Interviewer: The target is the signal recognition particle 19 kDa protein from Methanobrevibacter.

Target sequence: MITVWPQYLDKNLSLNEGRKVSKEIAVEEPKLQDIEKALKRLNLPYSTQKERSYPGKWYEKSGRILVESDKPKLELLKEISLKLQEIKQ

Starting minibinder sequence: SLDDAMEAERLHDEFMDLLADAIYVGMKPEEAHRYFKAAVIARNIAINDPKNADIGLSILRRMISIVKKFIEEELKKQ

Computed backbone of the complex, before any changes:
Amino acid sequence: MITVWPQYLDKNLSLNEGRKVSKEIAVEEPKLQDIEKALKRLNLPYSTQKERSYPGKWYEKSGRILVESDKPKLELLKEISLKLQEIKQ
Amino acid sequence: SLDDAMEAERLHDEFMDLLADAIYVGMKPEEAHRYFKAAVIARNIAINDPKNADIGLSILRRMISIVKKFIEEELKKQ
Repeated sequence: MITVWPQYLDKNLSLNEGRKVSKEIAVEEPKLQDIEKALKRLNLPYSTQKERSYPGKWYEKSGRILVESDKPKLELLKEISLKLQEIKQ
Repeated sequence: SLDDAMEAERLHDEFMDLLADAIYVGMKPEEAHRYFKAAVIARNIAINDPKNADIGLSILRRMISIVKKFIEEELKKQ
């Protein structure tokens, strides 16, 4: 299981704040629902924990997603973020 | 080293997930934020300071142990 936080894909966050993909690949304000949509289109099994907060943004219950994948984590995050860019037009 | 940087990223990811669980079971937000800041510093030491990489990794491992124990004790109360 690979943990995916919306903050990992957020263009507006620094690397220290939690971003794990380049700003070129990242998206504005990624939402949990959009990440779920991307995973469905990628045909990747997942489960969602809506009540979790990323520690750097603890006032926000952004949620997190647990993805079933054997891919390296950064490869998976890039794939999700690129799909999000397609979805967000 | 590259191995130290990869281990630092793995430990930091593990710790962020543990902190999220700690917040969920009742850790005060201010305390969790202090852990978040400390973890960023420790990871950056491990990645950017080869002479002190073991210190950065040790700090991450110790914080992981402490927060795991906090979670265990909070779950006993429930």

Designer: All structures and binding outcomes here are predictions, with no measurements behind them.

Interviewer: The first trial changes the binder's histidine 33 to tyrosine. What happens?

Designer: His33, on helix 2, rests against the target's Trp58. With tyrosine, predicted affinity increases. The new ring keeps that contact and also reaches target Gly56, probably covering the loop more fully. This variant becomes the reference, the best design so far, which the next trial builds on and is compared with.

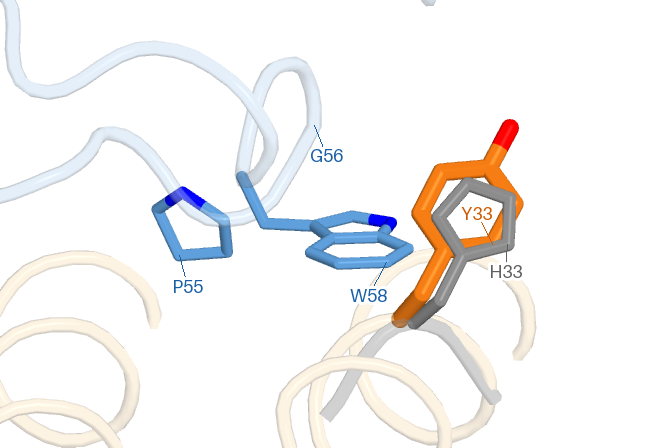
Histidine 33 to tyrosine, with the old side chain gray, the new one orange, and target Pro55, Gly56 and Trp58 blue. Only one of the repeated predictions is pictured each time, with dashes for its possible hydrogen bonds; only those that persist from model to model count as bonds in the text.

Interviewer: What about aspartate 17 to asparagine, on helix 1?

Designer: Asp17 hydrogen-bonds to the target's Thr3 and Trp5 and forms a salt bridge with its Arg64. The predicted effect is strongly negative. Asparagine keeps the hydrogen bonds but loses the bridge, and binder Asp13 loses its own bridge to target Lys20. Since the shape hardly changes, the negative charge seems to be what matters.

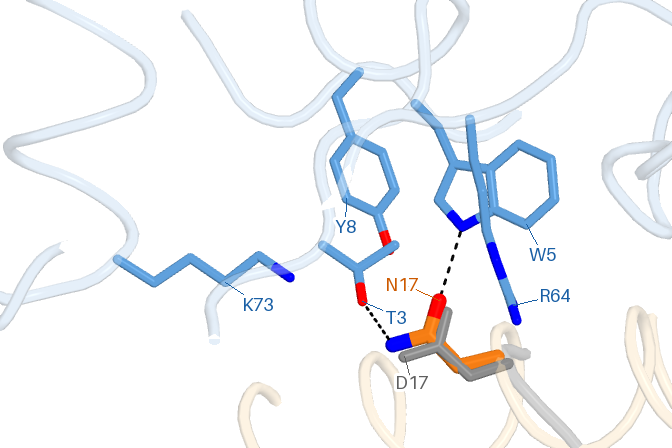
Aspartate 17 to asparagine, with target Thr3, Trp5 and Arg64.

Interviewer: Suppose we combine phenylalanine 36 to tyrosine with isoleucine 55 to lysine.

Designer: Phe36, on helix 2, lies against target Glu17, Tyr54, Pro55 and Gly56, while the binder's Ile55, on helix 3, has no lasting contact with the target. This variant is less likely to bind, by the model. Tyr36 hydrogen-bonds to the backbone of target Asn16 but leaves Glu17 and Tyr54. Its hydroxyl may displace the ring, though the lysine could share the blame.

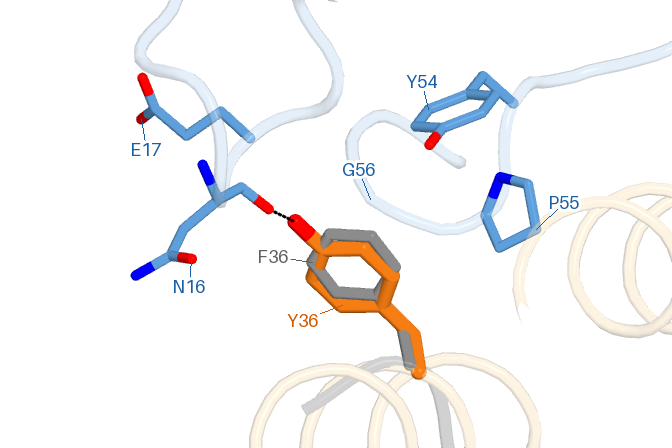
Phenylalanine 36 to tyrosine, with target Asn16, Glu17, Tyr54, Pro55 and Gly56.

Interviewer: How does arginine 43 to lysine fare?

Designer: Arg43, on helix 2, sits near another positive charge, the target's Lys20. Predicted affinity stays about the same. The new lysine makes no regular contact with the target, so easing that apparent repulsion seems to be worth little. The reference keeps arginine.

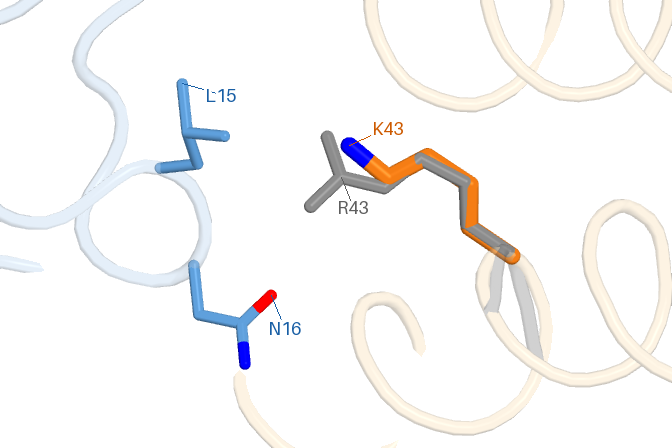
Arginine 43 to lysine, with target Leu15 and Asn16.

Interviewer: And alanine 20 to tyrosine?

Designer: Ala20 sets its methyl group, on helix 1, against the target's Trp5. Predicted affinity decreases sharply. The model cannot place this variant reliably, so there are no new contacts to interpret. A plausible reason is that the helix lies too close to the target here to admit a large ring.

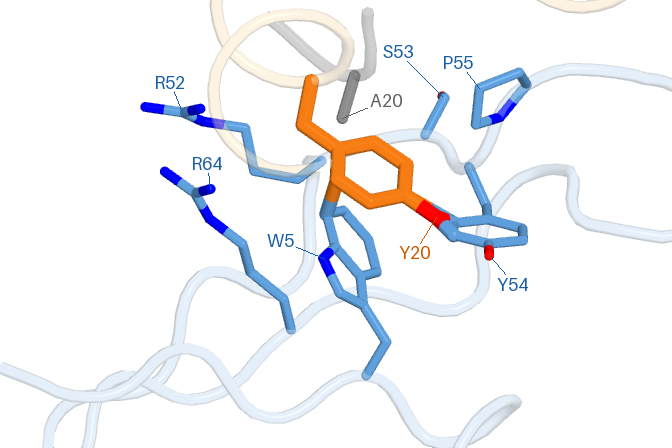
Alanine 20 to tyrosine, with target Trp5, Arg52 through Pro55, and Arg64.

Interviewer: What does proline 29 to phenylalanine do?

Designer: Pro29, early in helix 2, touches the target's Trp58. The predicted effect is negative. Phenylalanine still meets Trp58, but binder Tyr33 loses its contact with target Gly56. The bigger ring may disturb the neighbouring fit, or proline's rigidity may help to position the helix.

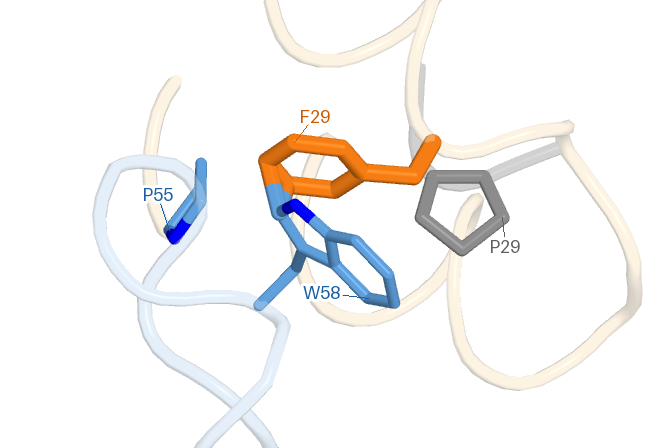
Proline 29 to phenylalanine, with target Pro55 and Trp58.

Interviewer: What comes of phenylalanine 36 to histidine?

Designer: The reference still has Phe36 spanning target Glu17, Tyr54, Pro55 and Gly56. With histidine, the design is far less likely to bind, by the model. Of those partners only Gly56 remains, which suggests that a smaller, more polar ring cannot cover this surface.

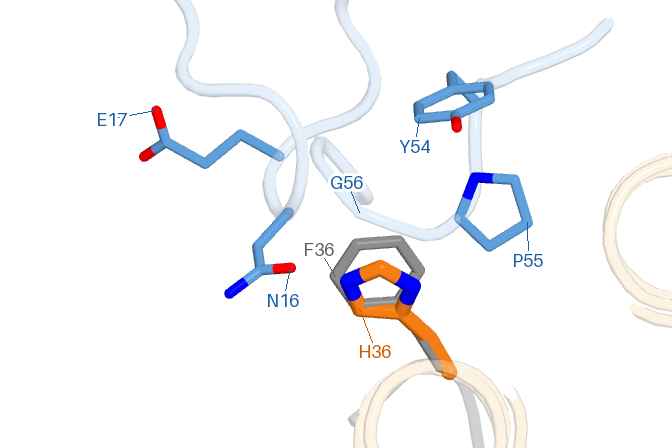
Phenylalanine 36 to histidine, with target Glu17, Tyr54, Pro55 and Gly56.

Interviewer: Back on helix 1, what about leucine 19 to glutamine?

Designer: Leu19 leans on the target's Pro55. Predicted affinity decreases with this mutation. Glutamine reaches the same proline, but a polar amide is presumably a poorer partner for its hydrocarbon ring, and it costs more to take out of water.

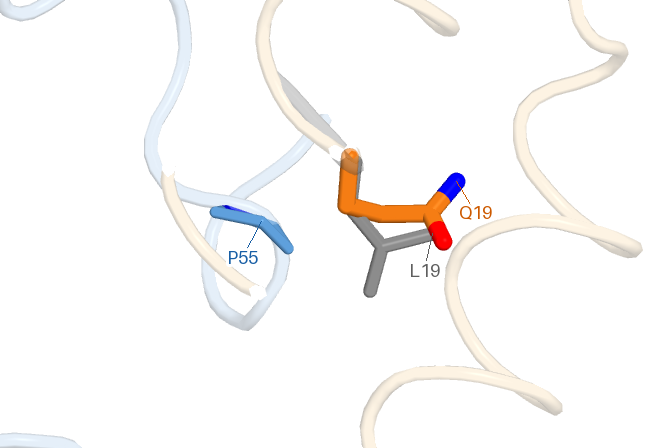
Leucine 19 to glutamine, with target Pro55.

Interviewer: And lysine 76 to alanine?

Designer: Lys76, on helix 3, has no stable partner on the target. The predicted effect is neutral. Alanine has none either, as one would expect this far from the interface, and the mutation is not carried forward.

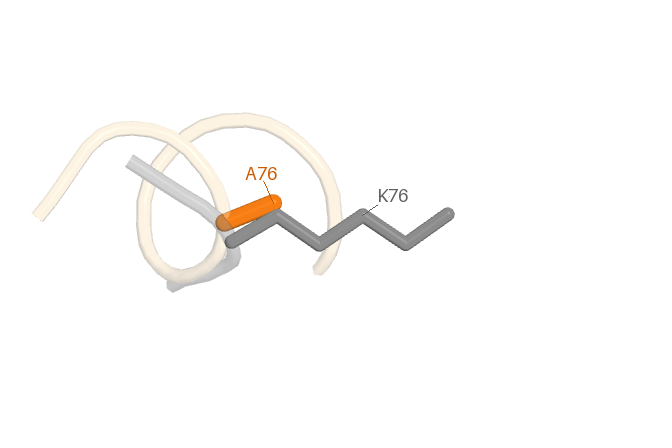
Lysine 76 to alanine, with no target residue near enough to draw.

Interviewer: How does leucine 19 to isoleucine compare with the reference?

Designer: This again replaces the leucine beside target Pro55, and the model finds the variant less likely to bind. Isoleucine keeps the contact, so the contacts alone don't explain the result. It branches closer to the backbone, which may suit the helix or the local fit less well.

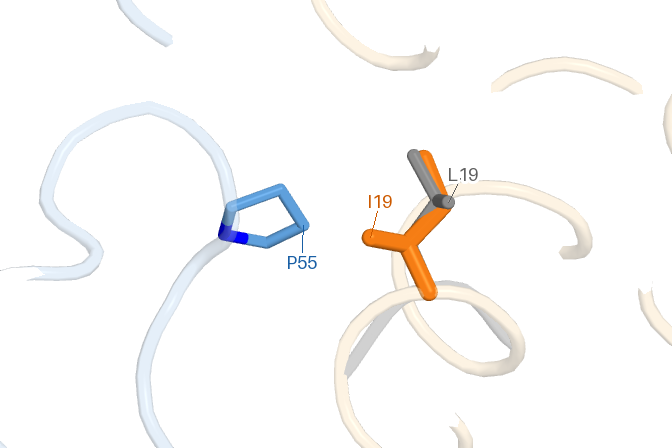
Leucine 19 to isoleucine, with target Pro55.

Interviewer: What happens with aspartate 13 to glutamate?

Designer: Asp13, on helix 1, forms salt bridges with the target's Lys20 and Lys73. Here the predicted effect is negative. Glutamate preserves the bridges and even lies against Lys73, so no lost contact accounts for it. Perhaps the longer, more flexible side chain costs more to hold in place.

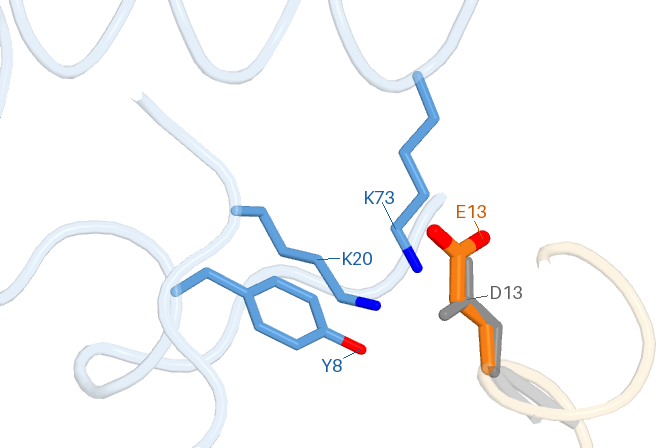
Aspartate 13 to glutamate, with target Tyr8, Lys20 and Lys73.

Interviewer: And isoleucine 23 to methionine?

Designer: Ile23, on helix 1, only grazes the target's Ser53, Pro55 and Trp58. The variant is more likely to bind, by the model. Methionine settles against those same residues, and binder Met16 regains a contact with target Pro55. The long, unbranched side chain probably reaches surface that isoleucine cannot. The reference now carries Met23 along with Tyr33.

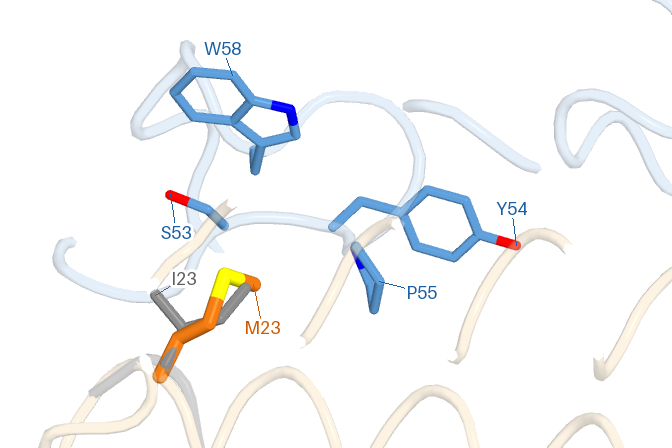
Isoleucine 23 to methionine, with target Ser53, Tyr54, Pro55 and Trp58.

Interviewer: From that reference, what does leucine 19 to tyrosine do?

Designer: Leu19 still sits against target Pro55, and replacing it brings a large decrease in predicted affinity. Tyrosine scarcely meets the proline, and binder Phe36 loses target Glu17 and Tyr54. The bulky ring seems to unsettle nearby packing. Together with glutamine and isoleucine, it suggests that this position needs leucine's shape as well as its nonpolar character.

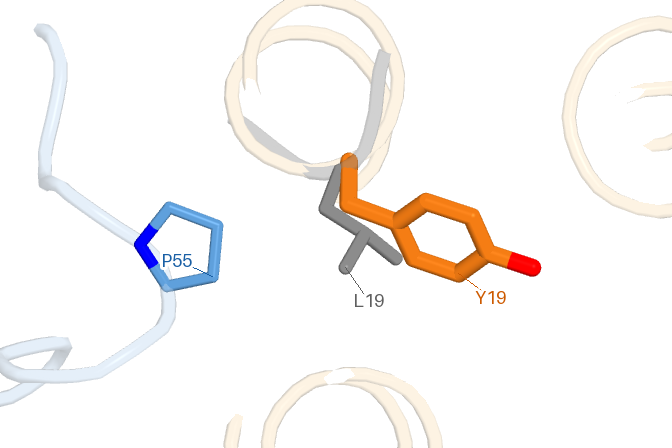
Leucine 19 to tyrosine, with target Pro55.

Interviewer: What about aspartate 21 to glutamine?

Designer: Asp21, on helix 1, makes salt bridges with the target's Arg52 and Arg64. By the model, binding becomes much less likely. Glutamine merely brushes Arg52, and the losses spread: binder Asp17 gives up a backbone hydrogen bond with Arg64, and binder Tyr24 parts from target Glu51. The charge probably anchors this stretch of helix to the arginines.

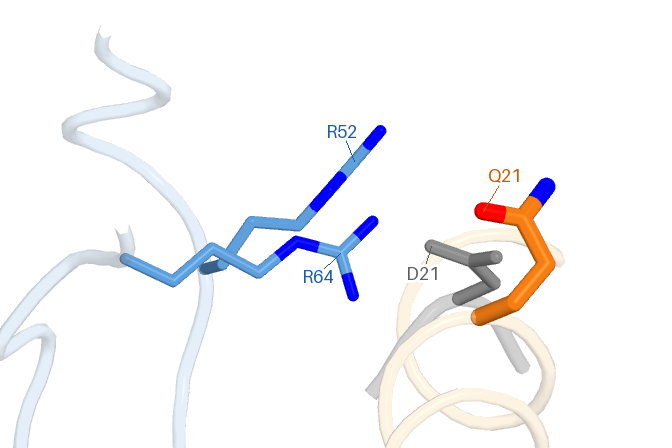
Aspartate 21 to glutamine, with target Arg52 and Arg64.

Interviewer: Suppose aspartate 17 to asparagine comes together with phenylalanine 36 to leucine.

Designer: Asp17 engages target Thr3, Trp5 and Arg64, while Phe36 covers target Glu17 and Tyr54 through Gly56. Predicted affinity decreases steeply. Asn17 loses its links to Arg64 and its hydrogen bond to Thr3, and Leu36 retains only Pro55. The asparagine alone is very costly in the earlier trial, so leucine's share is uncertain, although its smaller footprint may contribute.

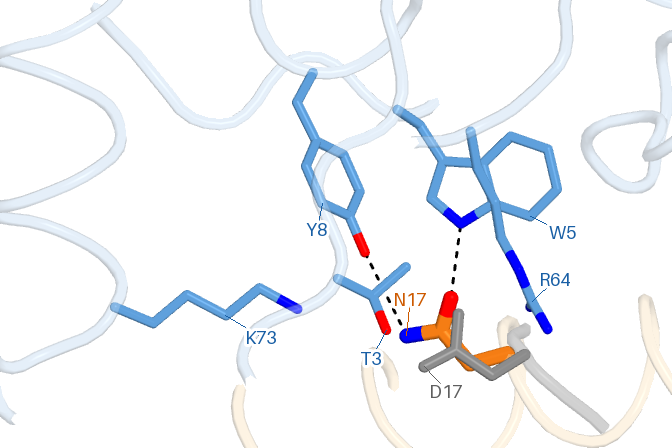
Aspartate 17 to asparagine, with target Thr3, Trp5, Tyr8, Arg64 and Lys73.

Interviewer: And phenylalanine 36 to asparagine, by itself?

Designer: This removes the ring lying across target Glu17, Tyr54, Pro55 and Gly56. The predicted effect is large and negative. Asparagine only skims Pro55 and Gly56, and binder Tyr33 comes away from target Gly56 and Trp58. Every replacement tried here loses some packing, which points to a need for a broad, wholly nonpolar ring.

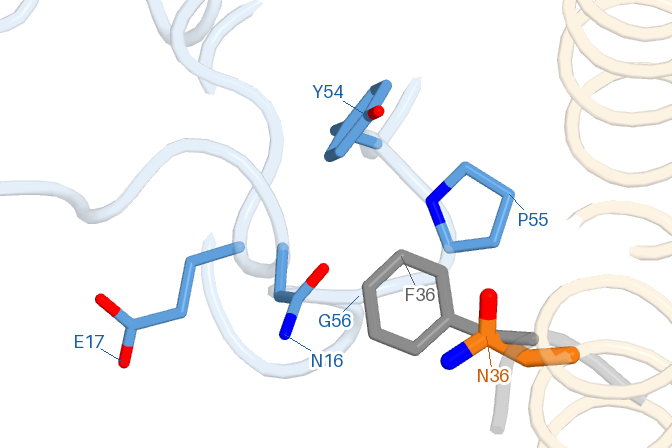
Phenylalanine 36 to asparagine, with target Glu17, Tyr54, Pro55 and Gly56.

Interviewer: What comes of phenylalanine 15 to leucine with glutamate 30 to leucine?

Designer: Neither Phe15 on helix 1 nor Glu30 on helix 2 touches the target consistently. Predicted affinity increases, and both mutations join the reference. Leu30 now meets the target's Trp58, while Leu15 stays out of the interface. Extra nonpolar cover for the tryptophan is a plausible reason, but Leu15 might help the binder's own fold, and no variant separates them.

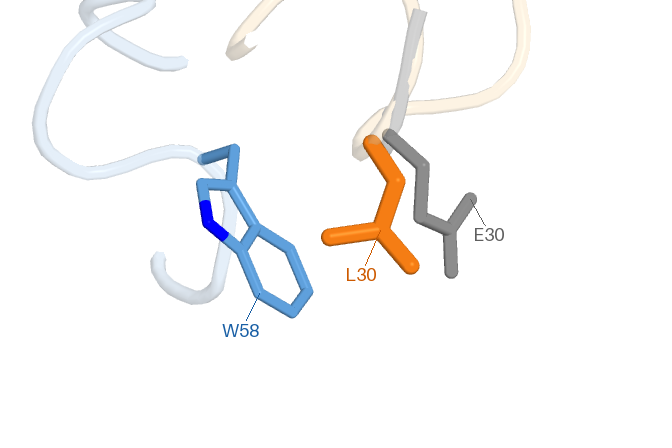
Glutamate 30 to leucine, with target Trp58.

Interviewer: Which design ranks highest overall?

Designer: That one, which combines phenylalanine 15 to leucine, isoleucine 23 to methionine, glutamate 30 to leucine and histidine 33 to tyrosine. By the model, it is far more likely to bind than the starting design, and its interface is predicted with confidence.

Its sequence: SLDDAMEAERLHDELMDLLADAMYVGMKPLEAYRYFKAAVIARNIAINDPKNADIGLSILRRMISIVKKFIEEELKKQ

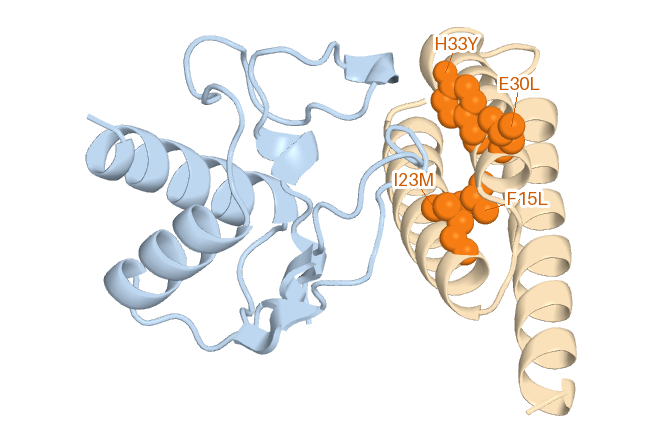
The whole final complex, with the target pale blue, the binder pale orange, and side chains that differ from the start as orange spheres.

Interviewer: So what does this target want from a binder?

Designer: The predictions favor an acidic face on helix 1, with Asp17 and Asp21 meeting the target's arginines and the short Asp13 meeting its Lys20 and Lys73. They also favor close packing around the target loop from Ser53 to Trp58. On the binder, that means phenylalanine at 36, leucine at 19, methionine at 23, proline at 29 and tyrosine at 33, possibly helped by leucine at 30. Position 20 seems to need a small side chain beside target Trp5.

The changes to avoid, by the same predictions, are neutral amides at 17 or 21, a longer acid at 13, bulky aromatics at 19, 20 or 29, and smaller or more polar residues at 36. At 19, even isoleucine or glutamine lowers predicted affinity. The favored designs keep the charge pairs and close-fitting residues intact while extending contact along the target's loop.